User: What is this starting antibody Fv aimed at, and how does it sit?

Target: MSDPFETQSDAAFAPSRAPYAIVPNDTEQLALVPKGIYVGTGGDIVLRGIDGTTDVIYRNLPDASFVAVRALYVRATGTTAADLVGEA

Starting design: VH: EVQLVESGAEVKKPGASVKVSCKASGYDFTRFYMHWVRQAPGQRLEWMGWIQPKRGETKYSQKFQDRVTITRDTSASTAYMELSSLRSEDTAIYYCARLVAGFEVSEDDAEDFNIDYWGQGTLVTVSS VL: QSALTQPASVSGSPGQSITISCTGTSSDVEDLDYVSWFQQHPGKAPKLMLYDASKRPSGVSSRFSGSKSGNTASLTISGLQAEDEADYYCSSDTKDQLYVFGGGTKLTVL

Expert: The target is a Novosphingobium spike base protein of the RCAP_Rcc01079 family. Every structure and outcome here is a model's prediction, plausible but untested by experiment. HC and LC mark the binder's heavy and light chains, each numbered sequentially; unprefixed residues are the target's.

In CDR-H3, HC F103 lies against D26, V46, D55, R75 and T77, and HC F113 against V46, I57, T77 and G78. HC E104 and HC S106 form backbone hydrogen bonds with strand residue D55. From CDR-H1, HC R31 makes a salt bridge with D44, while HC F32 and HC Y33 rest on T77 and A76. The LC reaches N25 and T27.

User: What happens with HC R31A and HC F103D?

Expert: The variant is far less likely to bind, by the model, and finds no reliable pose. Alanine cannot form the salt bridge, and aspartate puts negative charge where a ring sat beside D26 and D55. Either could be responsible.

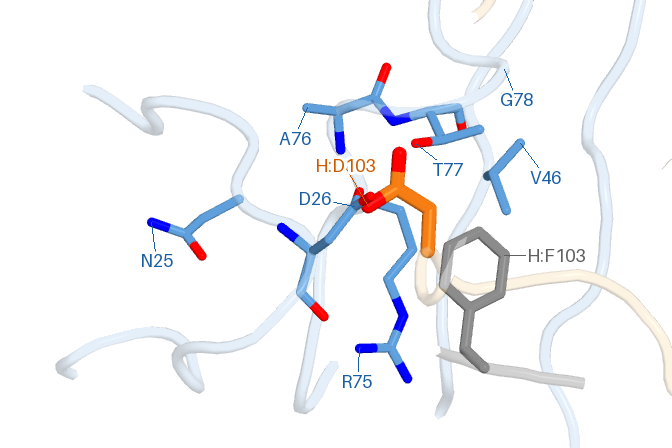
HC F103D, overlaid on the earlier pose near D26, V46, R75 and T77, with the old side chain gray, the new one orange and target residues blue. Here and below, any dashes link polar atoms that lie close in one sampled model; a bond that most other predictions lack is treated as absent in the text.

User: And HC R31K with HC K54R?

Expert: Predicted binding is improved, and this becomes the baseline. HC K31 keeps the backbone hydrogen bond to G78, though the D44 salt bridge and an additional bond to G78 drop out here. HC R54 still touches T80 but has no hydrogen bond to it. Less repulsion from R59 might help, but these contacts don't really explain the gain.

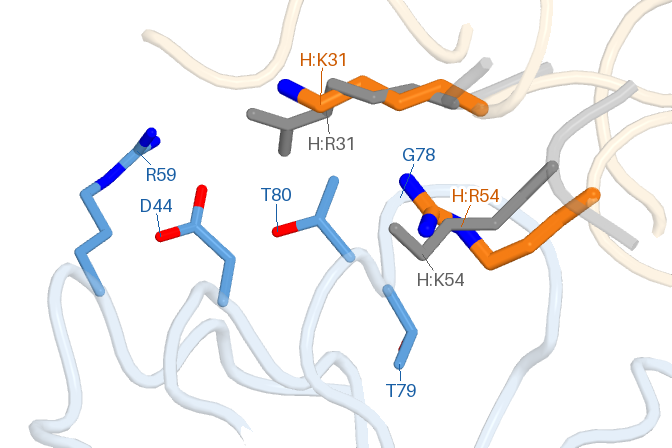
HC R31K and HC K54R beside D44, R59, G78 and T80.

User: What does HC K31Q do?

Expert: Predicted binding is essentially unchanged, so lysine stays. Glutamine keeps the same backbone bond and packing at G78 and T80, suggesting that positive charge is dispensable here.

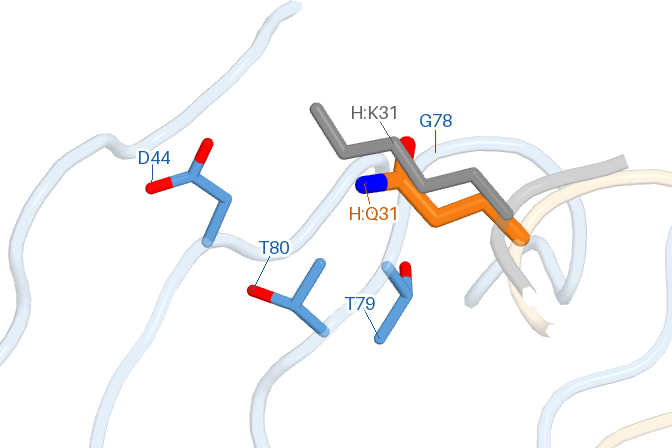
HC K31Q near D44, G78 and T80.

User: How about HC D28N, HC Y33D and HC E104Q?

Expert: That combination comes out behind in the prediction. HC Y33 lay against D26 and A76; aspartate gives up that packing and brings like charge near D26, making it the likeliest culprit. HC N28 still only grazes T80, and HC Q104 preserves the contacts with T54 and D55.

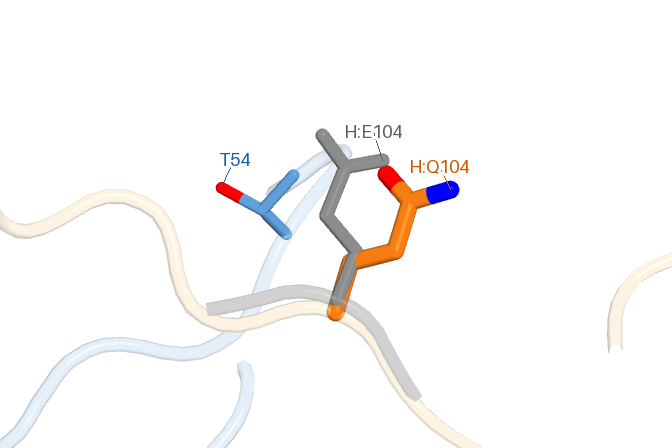
HC E104Q next to T54.

User: What about LC D33I?

Expert: It is a better predicted binder and becomes the baseline. Aspartate had no lasting contact, whereas isoleucine settles against T27, plausibly suiting threonine's methyl group. Neighbouring LC Y34 also gains packing with T27 and a hydrogen bond to R75, although HC Y33 leaves D26.

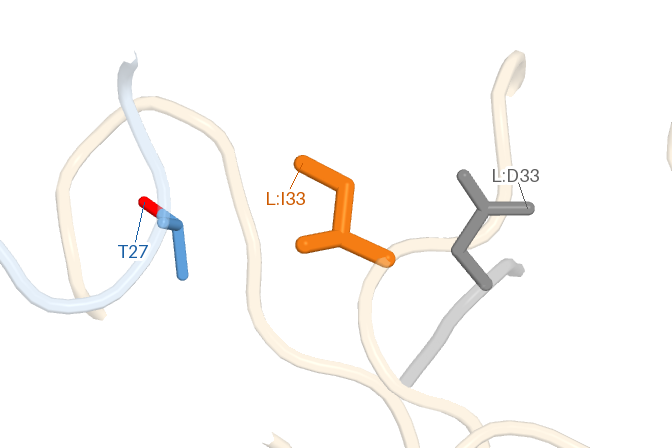
LC D33I beside T27, with the old binder overlaid on the new pose.

User: How do HC F103L, HC D109E and LC Y34R fare?

Expert: Predicted binding is sharply reduced. Leucine retains R75 and T77 but lacks the ring's reach to D26, V46 and D55. HC E109 loses the packing on I57 and merely brushes R59. LC R34 loses T27 and replaces a hydrogen bond to R75 with like-charge proximity. Each could contribute.

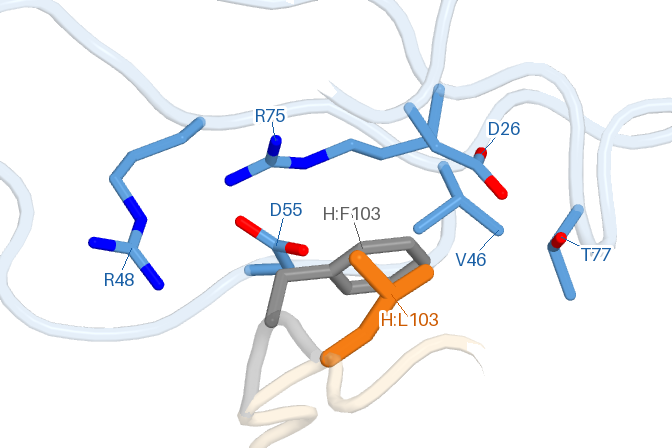
HC F103L among D26, V46, D55, R75 and T77.

User: And HC K31I, HC R54H and HC V105W?

Expert: This variant falls far behind in the prediction. In the current baseline HC K31 does bridge to D44; isoleucine loses that and T80. HC H54 adds a hydrogen bond to T80's backbone. Tryptophan shifts from valine's D55 and I57 contacts to V46, while HC F113 loses V46 and T77. Its bulk may be crowding the interface, though this trial cannot isolate it.

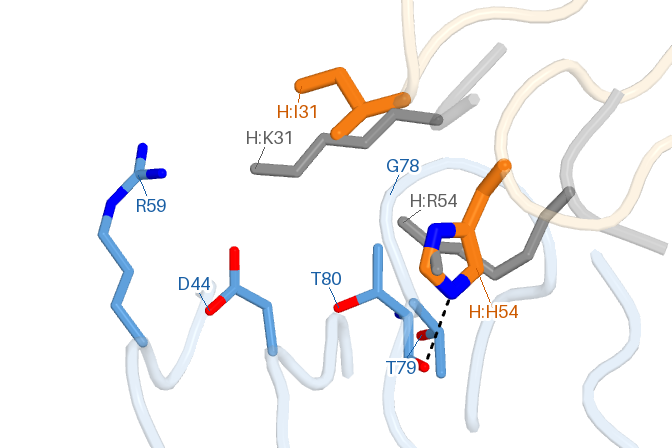
HC K31I and HC R54H near D44, R59, G78 and T80.

User: What comes of LC Y34F, LC D93N and LC Q97Y?

Expert: The design is more likely to bind, by the model, and all three edits enter the baseline. LC F34 stays on T27 without tyrosine's hydrogen bonds to D26 and R75, and LC N93 lets go of T27. LC Y97 lies against E28, where glutamine only skimmed N25. That added ring surface may outweigh the losses, but the credit cannot be divided.

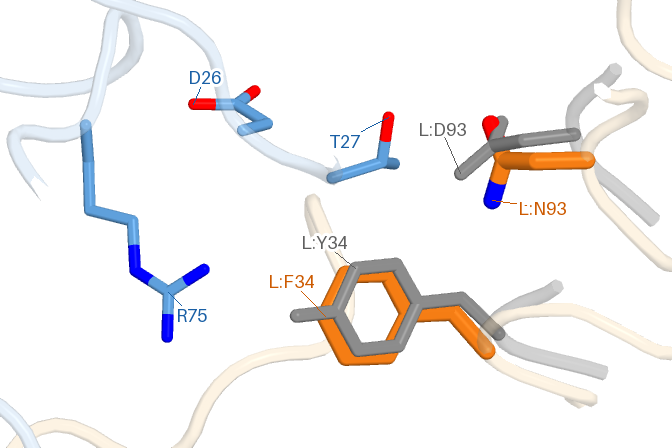
LC Y34F and LC D93N near D26, T27 and R75.

User: What does HC I115D do?

Expert: It gives a much poorer predicted binder, with no dependable pose. Isoleucine had no steady target contact, so lost contacts don't explain this. A charge at the base of CDR-H3 may disturb the packing that supports the loop.

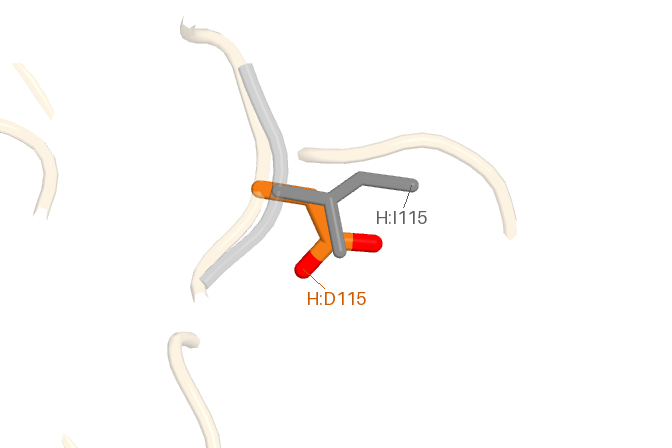
HC I115D overlaid on the earlier pose, with no target residue close enough to draw.

User: How about HC K31R with HC Y33L?

Expert: Predicted binding is greatly reduced. Arginine keeps the D44 salt bridge and adds a bond to G78, but loses T80. Leucine leaves A76 and scarcely reaches T77. Since the start also had arginine, losing the tyrosine ring seems the likelier cause.

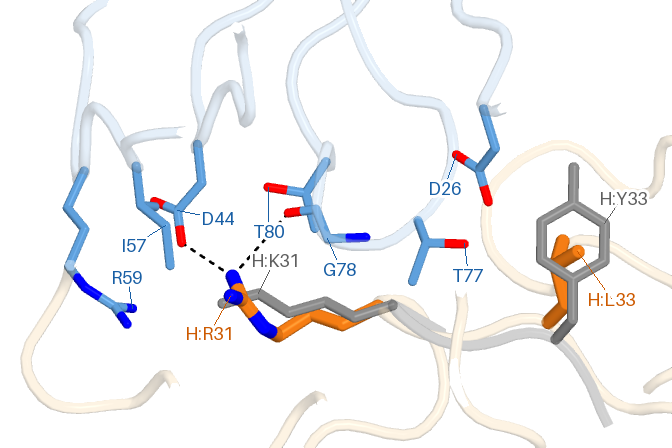
HC K31R and HC Y33L near D26, D44, T77, G78 and T80.

User: And LC D31E?

Expert: It comes out level in the prediction and is not kept. Neither side chain holds a contact with the target, and the charge is the same.

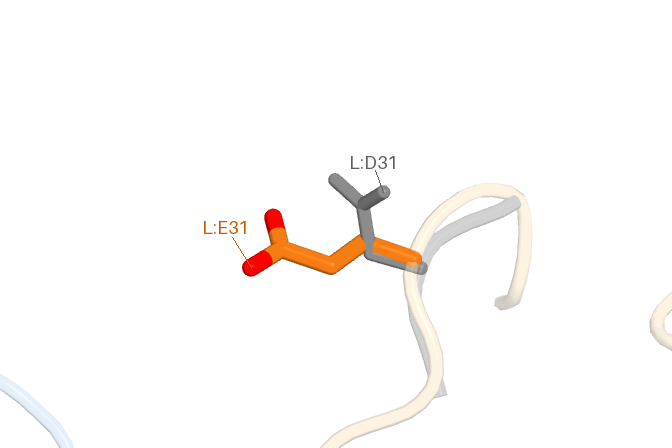
LC D31E, with no target residue near enough to show.

User: What about HC Y33I, HC F103V and HC N114A?

Expert: The model rates this far less likely to bind and cannot place it with confidence. Smaller branched side chains replace both the ring on A76 and the ring spanning V46 to T77, probably leaving gaps. HC N114 had no stable contact, but could matter for loop shape.

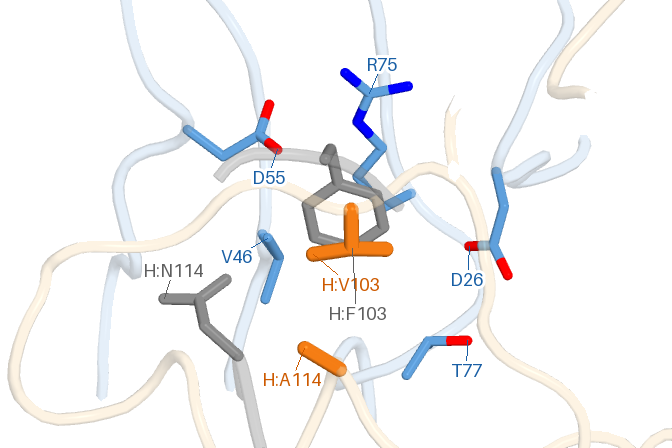
HC F103V and HC N114A with D26, V46, D55, R75 and T77.

User: What happens with HC S106R?

Expert: It comes out far behind in the prediction. The backbone bond to D55 survives, but serine's hydrogen bond and packing with T54 give way to contact with V56. HC Y33 and HC E104 gain contacts while the LC loses T27 and E28, suggesting that the long side chain tilts the binder.

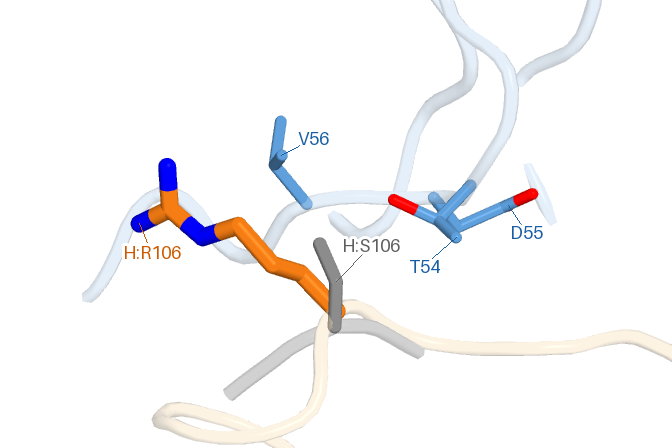
HC S106R beside T54, D55 and V56.

User: And HC K31R, HC Y33F and HC S106I?

Expert: The result is a far poorer predicted binder with no trustworthy pose. Isoleucine cannot make serine's hydrogen bond to T54, which fits the previous trial. However, HC F33 lacks tyrosine's hydroxyl and HC R31 reverses an earlier edit, so the cause remains uncertain.

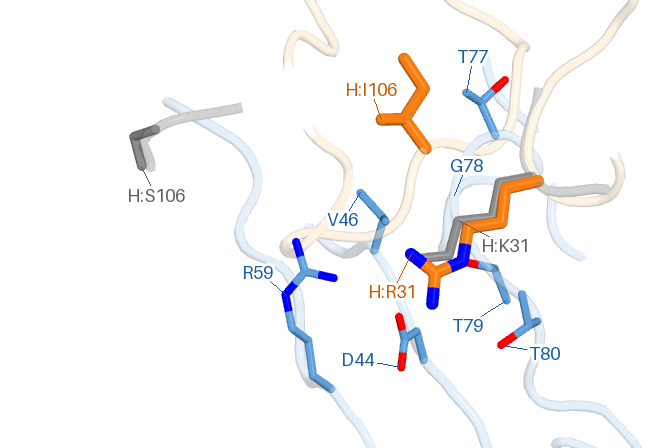
HC K31R and HC S106I overlaid on the earlier pose, with D44, V46, R59, G78 and T80.

User: What does HC R55S do?

Expert: Predicted binding stays about the same, and so does the baseline. Neither residue engages the target steadily at this CDR-H2 position.

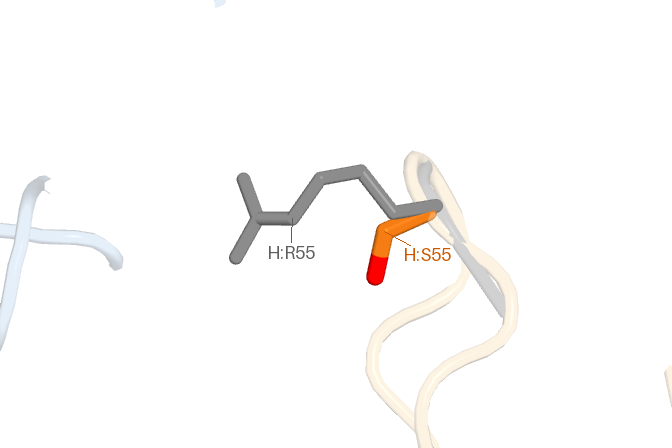
HC R55S, with no target residue within drawing range.

User: Which design is best overall?

Expert: The one carrying HC R31K and K54R with LC D33I, Y34F, D93N and Q97Y. It is a far better predicted binder than the start, with a confidently modelled interface.

Final design: VH: EVQLVESGAEVKKPGASVKVSCKASGYDFTKFYMHWVRQAPGQRLEWMGWIQPRRGETKYSQKFQDRVTITRDTSASTAYMELSSLRSEDTAIYYCARLVAGFEVSEDDAEDFNIDYWGQGTLVTVSS VL: QSALTQPASVSGSPGQSITISCTGTSSDVEDLIFVSWFQQHPGKAPKLMLYDASKRPSGVSSRFSGSKSGNTASLTISGLQAEDEADYYCSSNTKDYLYVFGGGTKLTVL

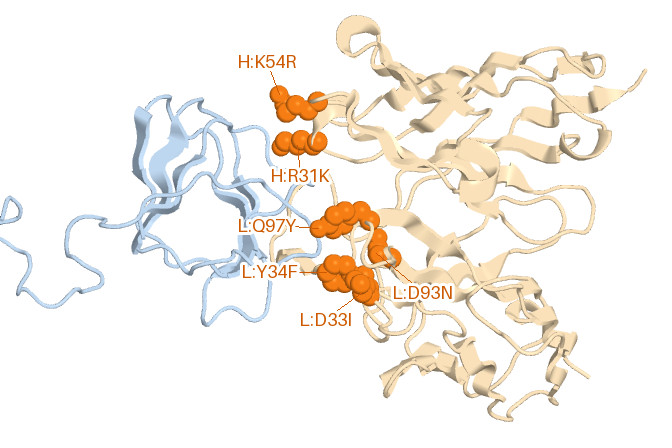
The final complex, target pale blue and binder pale orange, with side chains changed from the start as orange spheres.

User: So what does this target want from a binder?

Expert: The predictions favor keeping the aromatic core: HC F103 and HC F113 around V46 and T77, with HC F32 and HC Y33 on T77 and A76. Along the T54 to I57 stretch, they favor the backbone bonds to D55, a compact HC V105 and a small, polar HC S106. HC position 31 suits lysine or glutamine against G78 and T80, with HC R54 also on T80. On the LC side, they favor isoleucine and phenylalanine against T27 and tyrosine against E28.

They disfavor charge at HC position 115 and arginine at HC position 106. On the weaker evidence of combined edits, they also argue against shrinking the rings at HC positions 33 and 103, adding bulk at HC position 105, and placing acids beside D26 or bases beside R75.